The starting design is a 125-residue nanobody set against a DNA alkylation repair enzyme from Streptococcus, possibly just one domain of it.

Target sequence: MSLADLLEELEAAKDLEKAGPMEAYMRNQFPFLGIVAPERNALYKKYFPSAKKAKVIDWAFVETCWEKEPREYQYVAANYLKAMQSYLTESDLPNLSVWS

Starting nanobody: QVQLVESGGGSVQAGGSLRLSCVASGDFSSYIILGWFRQAPGKEREGVAALIVAIGSTYYADSVKGRFTVSLDNAKNTVYLQMNSLKPEDTALYYCAALVVEGDDDDDVDARIYWGQGTQVTVSA

Here is the predicted structure of the unmutated complex.
């Protein structure tokens, strides 16, 4: 199961009826897919075991999530980094361009 | 809200030393990476040194290896950059930066990059 498949699954789970209230709750600062935390957690938890076996950070995945406008992608990137933080090494730090 | 405040910049002759400090709001429990960046006039901002909080590993740009040391003082919520054997090409505005992940797994978790205001380092020949 690849992280690219996770991105496709997130897009497929879009729920415009839930997106509106979520956007209003955040004062319309961000667009949303409409995927609440319990549903979002159930989606990404299937993918992270395979990501952990690689023991390397997929910065292309993180950067893709940060470039997307819907807020849920940023939440999933944060979940990923938190889950993978023990696998960070000095070789990951030259990817500092994703810091901006 | 994370706040980072740099200090310790100044003017020094080549071969001299300076120690930069970056005081962070709160403790480091949510911090993933703490780092130092710099931007010289007319150049792009570049990474200088960084520290991975969970494991204590450090990274240095090739141009500063052996001369600069990044370190952490948890009791003071402060990250340091010790700069030795300074060269004119080290002249820049130095920024503290942090990658911070906030929130519980049961709720929304967010990753943010925070930047300090910068502190000037000037190294004269």
């Amino acid at each position: 199961m690849s992280l690219a498949d996770l991105l496709e699954e997130l897009e497929a789970a879009k729920d415009l009826e839930k997106a509106g209230p979520m956007e209003a709750y955040m004062r319309n600062q961000f667009p949303f897919l409409g995927i609440v935390a319990p549903e979002r957690n159930a989606l990404y938890k299937k993918y992270f075991p395979s990501a952990k076996k690689a023991k390397v950070i997929d910065w292309a995945f993180v950067e893709t999530c940060w470039e997307k406008e819907p807020r849920e992608y940023q939440y999933v990137a944060a979940n990923y980094l938190k889950a993978m933080q023990s696998y960070l090494t000095e070789s990951d730090l030259p990817n500092l361009s994703v810091w901006s | 809200q994370v706040q980072l405040v740099e200090s310790g910049g100044g003017s020094v002759q080549a071969g001299g030393s300076l120690r930069l400090s970056c005081v962070a709001s709160g403790d480091f429990s949510s911090y993933i990476i703490l780092g130092w960046f710099r931007q010289a006039p007319g150049k792009e901002r570049e990474g200088v040194a960084a520290l991975i909080v969970a494991i204590g590993s450090t990274y240095y740009a090739d141009s500063v290896k052996g001369r600069f040391t990044v370190s952490l003082d948890n009791a003071k919520n402060t990250v340091y950059l010790q700069m030795n054997s300074l060269k004119p090409e080290d002249t820049a505005l130095y920024y503290c930066a942090a990658l911070v992940v906030e929130g519980d797994d049961d709720d929304d978790v967010d990753a943010r990059i925070y930047w300090g205001q910068g502190t000037q380092v000037t190294v004269s020949a």

Residues are numbered sequentially along each chain, not by an antibody scheme. Every structure and binding effect here is computed rather than measured.

The nanobody sits on a mostly helical surface. Its acidic CDR3 forms salt bridges from D105, D108 and D110 to target K82, R40 and R71, respectively. Binder I33, F37 and I113 gather around target W99, while CDR2 rests against target L88, T89 and L93. This design is the first running best, and each variant builds on whichever design holds that place.

## Variant 1: I55 and T58

Relative to the running best, I55->L/T58->Y is predicted to disfavor complex formation. These CDR2 residues originally just graze target L88 and E90, respectively. The variant cannot be placed reliably on the target, and such light contacts do not explain why.

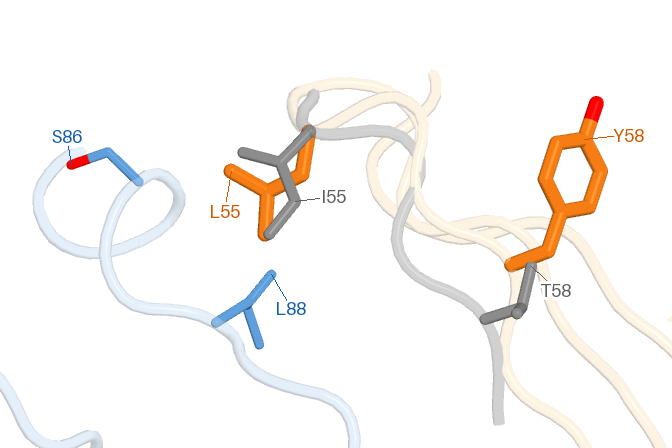
I55->L/T58->Y near target S86 and L88, with old side chains gray, new ones orange and target residues blue. These views use one predicted model apiece and draw its polar contacts as dashes; only those that persist from model to model count as bonds in the text.

## Variant 2: A50 and Y59

If A50->L/Y59->S were made, binding would be expected to suffer. In CDR2, the larger L50 reaches target L88 and L96, while S59 meets T89 and E90 instead of the tyrosine's partner, L93. The binder shifts, and its D105 loses its bonds to target N41 and K82, which may outweigh the new packing.

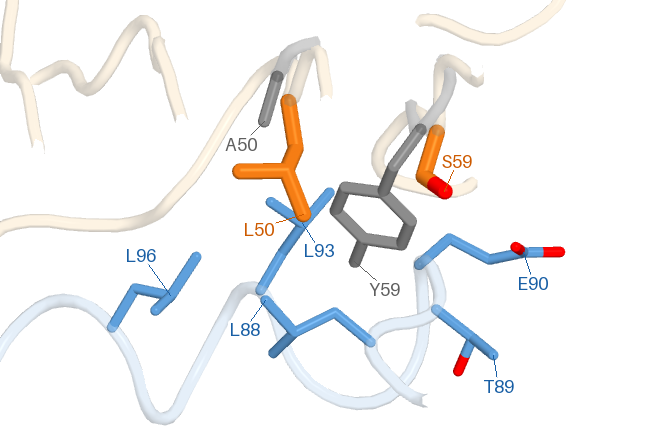
A50->L/Y59->S among target L88, T89, E90, L93 and L96, with the old binder overlaid on the new pose.

## Variant 3: D108

Consider D108->Q. Predicted affinity falls below that of the running best. The aspartate pairs with target R40 and lies against Y75, whereas the glutamine variant finds no dependable pose. Glutamine is polar but neutral, so the missing charge is a plausible cause.

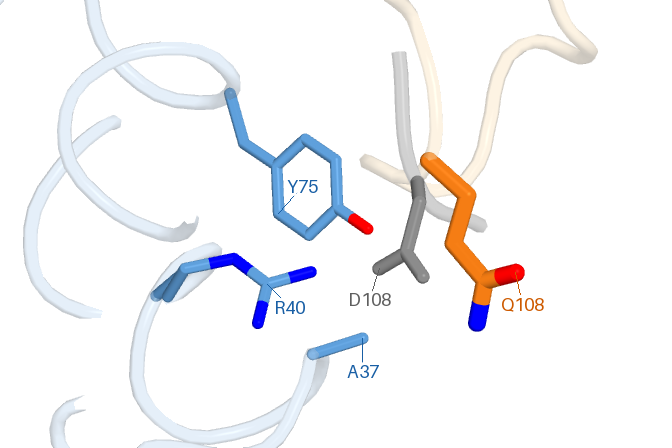
D108->Q beside target A37, R40 and Y75.

## Variant 4: I52 and D108

In the model, I52->L/D108->V seems to disfavor complex formation. V108 gives up the salt bridge to target R40 and settles against A78, N79 and K82, while L52 trades target T89 for Q85. The pose moves and binder D107 takes over R40, apparently without making up the loss.

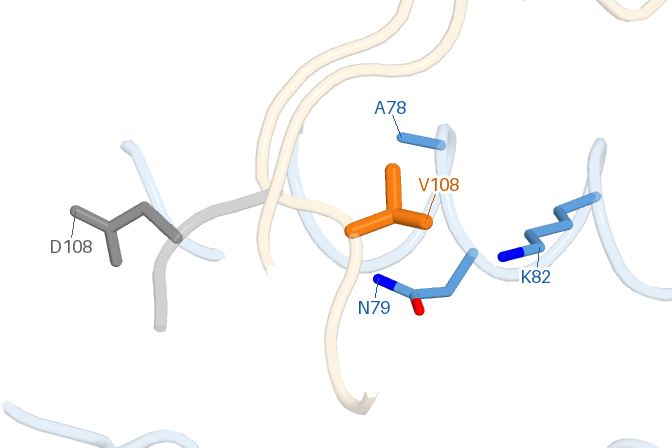
D108->V with target A78, N79 and K82, the old binder superposed on the new pose.

## Variant 5: I33 and V101

If I33->T/V101->E were made, predicted binding would be severely compromised. Beforehand, I33 nestles against target L93 and W99, and V101 against K82. Afterward, no reliable pose emerges. A smaller, polar threonine probably suits that greasy patch poorly, though the glutamate may share the blame.

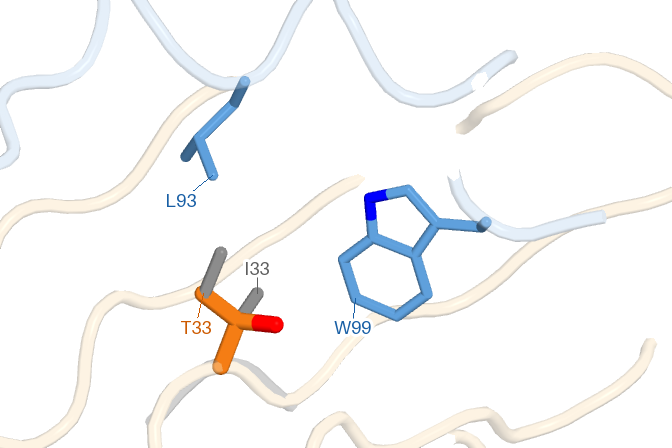
I33->T near target L93 and W99, with the variant overlaid on the earlier pose.

## Variant 6: L34 and D110

Consider L34->I/D110->I. Computed affinity rises, making this the new running best. Position 110 exchanges a salt bridge with target R71 for packing against Y75, and binder D107 gains a backbone hydrogen bond to target R40. Covering an aromatic ring may be worth more than an ion pair that competes with water. Position 34 has no steady target contact either way, but could contribute indirectly.

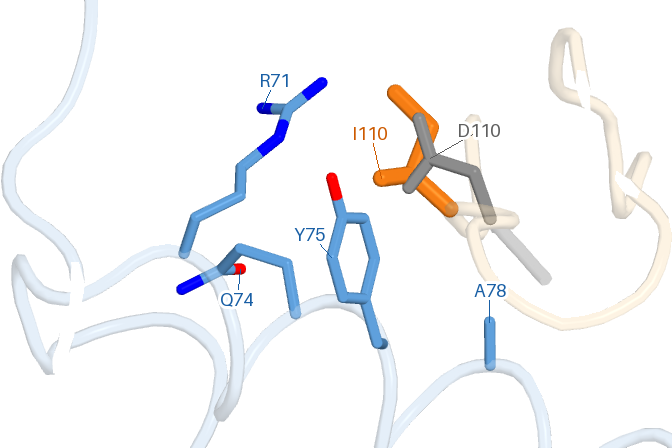
D110->I among target R71, Q74, Y75 and A78.

## Variant 7: A54 and I55

Relative to the running best, A54->G/I55->S leaves modelled complex formation about the same and is not kept. Contacts with target Q85 and S86 disappear, suggesting that this edge of CDR2 contributes little.

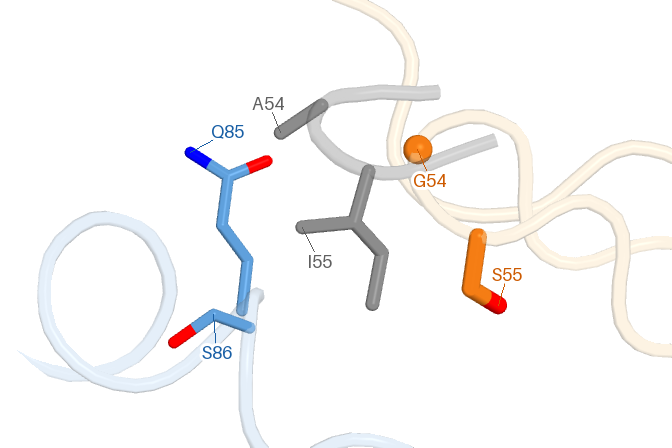
A54->G/I55->S beside target Q85 and S86.

## Variant 8: I32

With I32->W, binding would be expected to weaken. The isoleucine in CDR1 touches target Q85, and tryptophan extends that to L81 and K82. However, CDR2 loses contacts with target Q85, S86 and E90, so the bulky ring may unsettle the neighboring loop.

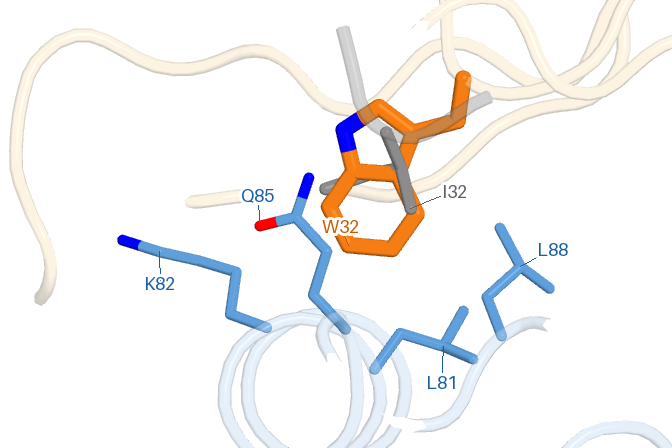
I32->W with target L81, K82, Q85 and L88.

## Variant 9: Y31

Consider Y31->T. Predicted affinity is lowered. The tyrosine only brushes target Q85, and threonine makes no lasting contact. Binder F37 also loses touch with target S97, but these small changes do not clearly explain the result.

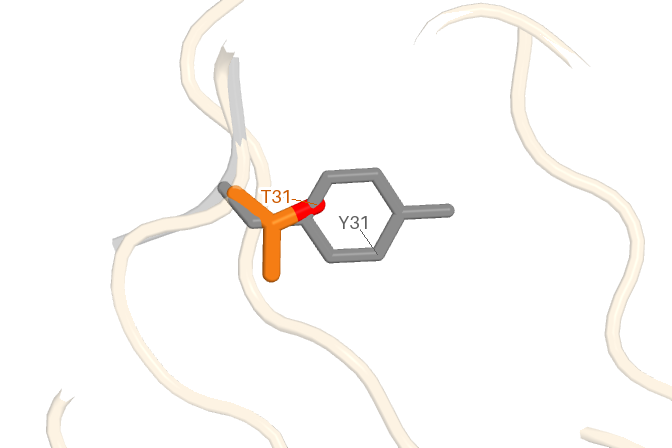
Y31->T, with no target residue near enough to draw.

## Variant 10: A54 and I110

Against the running best, A54->R/I110->E is predicted to disfavor the complex. R54 touches target Q85 as alanine did. E110 restores the salt bridge to target R71 and still meets Y75, while binder D107 loses its backbone bond to target R40. This fits a hydrophobic preference at 110, although the arginine's effect cannot be separated.

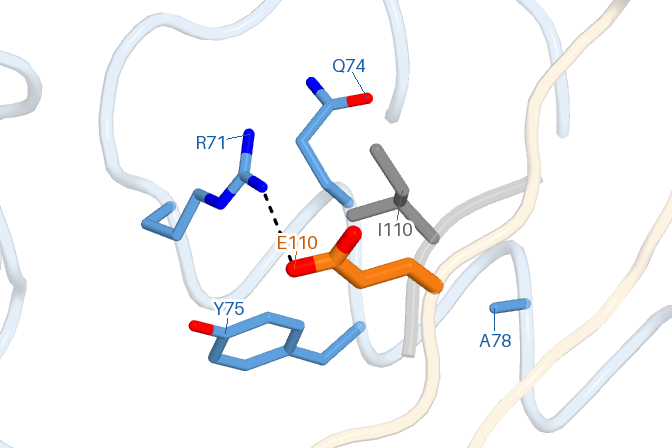
I110->E among target R71, Q74, Y75 and A78.

## Variant 11: I55 and D107

If I55->V/D107->E were made, modelled binding would be essentially untouched, so the running best stands. V55 keeps the contact with target S86. E107 merely skims target A37 and R40, where aspartate had backbone hydrogen bonds to R40 and N79. Those bonds seem dispensable, at least with the charge preserved.

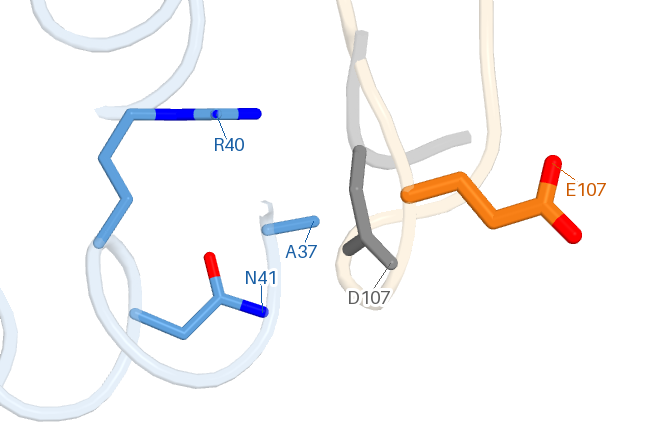
D107->E near target A37, R40 and N41.

## Variant 12: Y59 and I110

Consider Y59->D/I110->G. Computed affinity drops sharply. Y59 had covered target T89, E90 and L93, and I110 had covered Y75, but the variant has no trustworthy pose. Aspartate may repel target E90, and glycine offers no side chain for packing. Either could be costly.

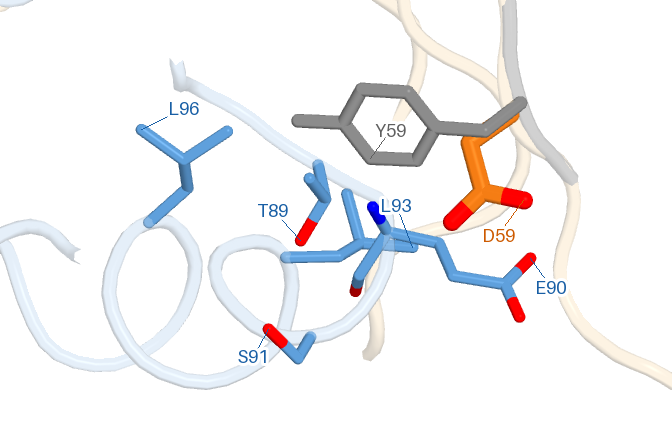
Y59->D near target T89, E90 and L93, with the variant superposed on the earlier pose.

## Variant 13: D107 and A111

Relative to the running best, D107->K/A111->P is predicted to strongly disfavor complex formation. D107 had sat by target A37, R40 and N79, and A111 against A78. Now the binder cannot be placed with confidence. Lysine may be repelled by target R40, while proline could distort CDR3.

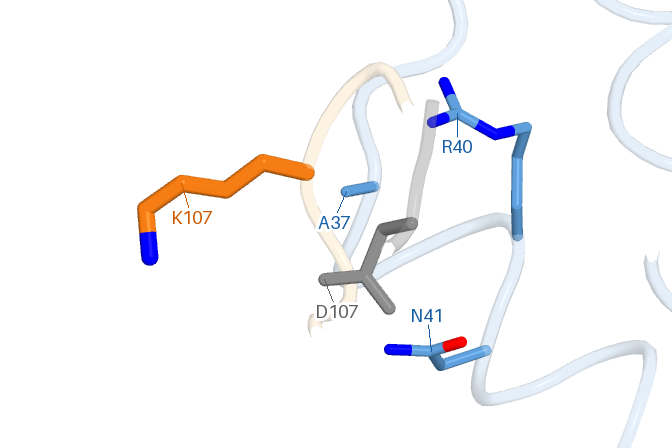
D107->K near target A37, R40 and N41.

## Variant 14: I32 and I113

If I32->T/I113->K were made, binding would be expected to suffer greatly. The pose shifts, with position 113 leaving target W99 for W66, and position 32 leaving target Q85 to graze L88. Putting a charge among aromatic residues is probably expensive, though the threonine may also matter.

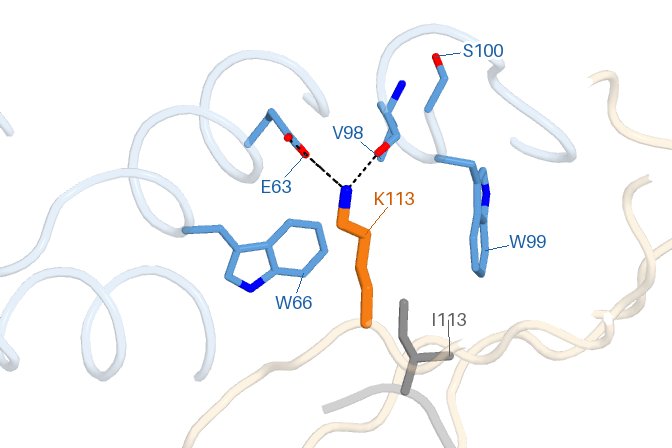
I113->K among target E63, W66, V98 and W99.

## Variant 15: I113

Consider I113->F. Predicted affinity is about unchanged, and the mutation is not carried forward. Phenylalanine leans on target W99 just as isoleucine does, with contacts both gained and lost elsewhere. The site appears to accept either hydrophobic shape.

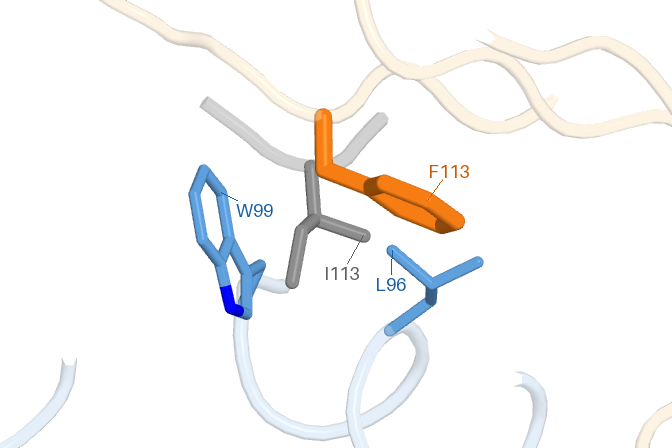
I113->F beside target L96 and W99.

## Variant 16: D106

In the model, D106->G seems to favor complex formation, and it joins the running best. The aspartate hardly reaches target N79, and glycine has no steady contact. Nearby, binder D104 gains a salt bridge to target R71 and a hydrogen bond to Y75, while binder D107 loses its backbone bond to R40. Glycine may let the loop rearrange or ease repulsion among its aspartates.

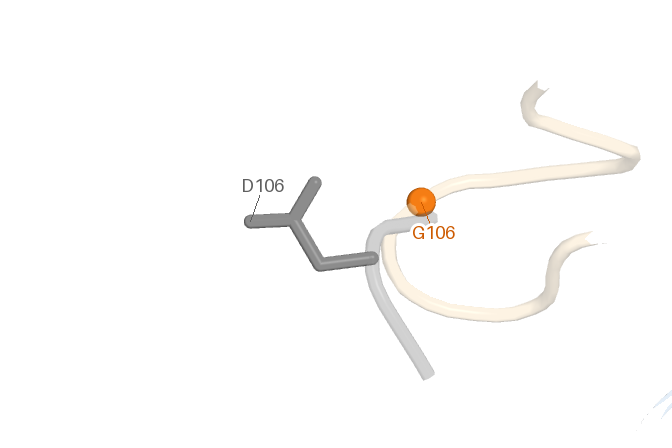
D106->G, with the old binder overlaid on the new pose and no target residue close enough to show.

## Variant 17: D108 and V109

With D108->E/V109->L, predicted binding improves, and both mutations are kept. E108 stays against target Y75 but no longer pairs with R40. Binder D107 takes that salt bridge and adds a hydrogen bond to target Y44, while binder D104 loses its recent bonds. L109 lightly touches target Q74, Y75, A78, N79 and K82, where valine rested on A78. The gain may come from the loop resettling, and neither mutation can be credited alone.

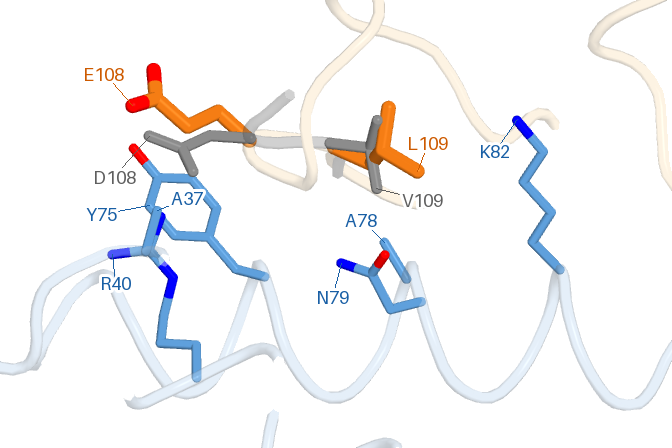
D108->E/V109->L with target R40, Y75, A78, N79 and K82.

## The overall best

The best design carries L34->I/D106->G/D108->E/V109->L/D110->I. It is predicted to bind far better than the start, with a confidently modelled interface.

Final nanobody: QVQLVESGGGSVQAGGSLRLSCVASGDFSSYIIIGWFRQAPGKEREGVAALIVAIGSTYYADSVKGRFTVSLDNAKNTVYLQMNSLKPEDTALYYCAALVVEGDDGDELIARIYWGQGTQVTVSA

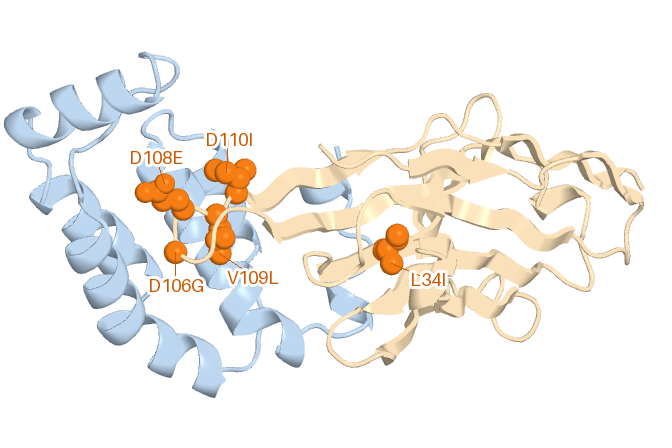
The whole final complex, with the target pale blue, the binder pale orange and side chains that differ from the start as orange spheres.

## What this target wants

The predictions favor hydrophobic cover for the patch around target W99 and L93. Binder I33, F37, L99, I113 and W115 surround that tryptophan, while I52 and Y59 hold the adjoining target loop. Isoleucine or phenylalanine serves at binder position 113, isoleucine beats tryptophan at 32, and tyrosine beats threonine at 31. Positions 54 and 55 tolerate smaller residues.

In CDR3, the predictions favor acidic side chains at 107 and 108 near target R40, glycine at 106, isoleucine at 110 against target Y75, and the original alanine at 111. More contacts or an extra salt bridge do not guarantee better predicted binding.

The largest predicted losses all come from paired mutations, so the warnings are tentative: avoid polar or charged replacements at binder positions 33, 59 and 113, a positive charge at 107, glycine at 110 and proline at 111.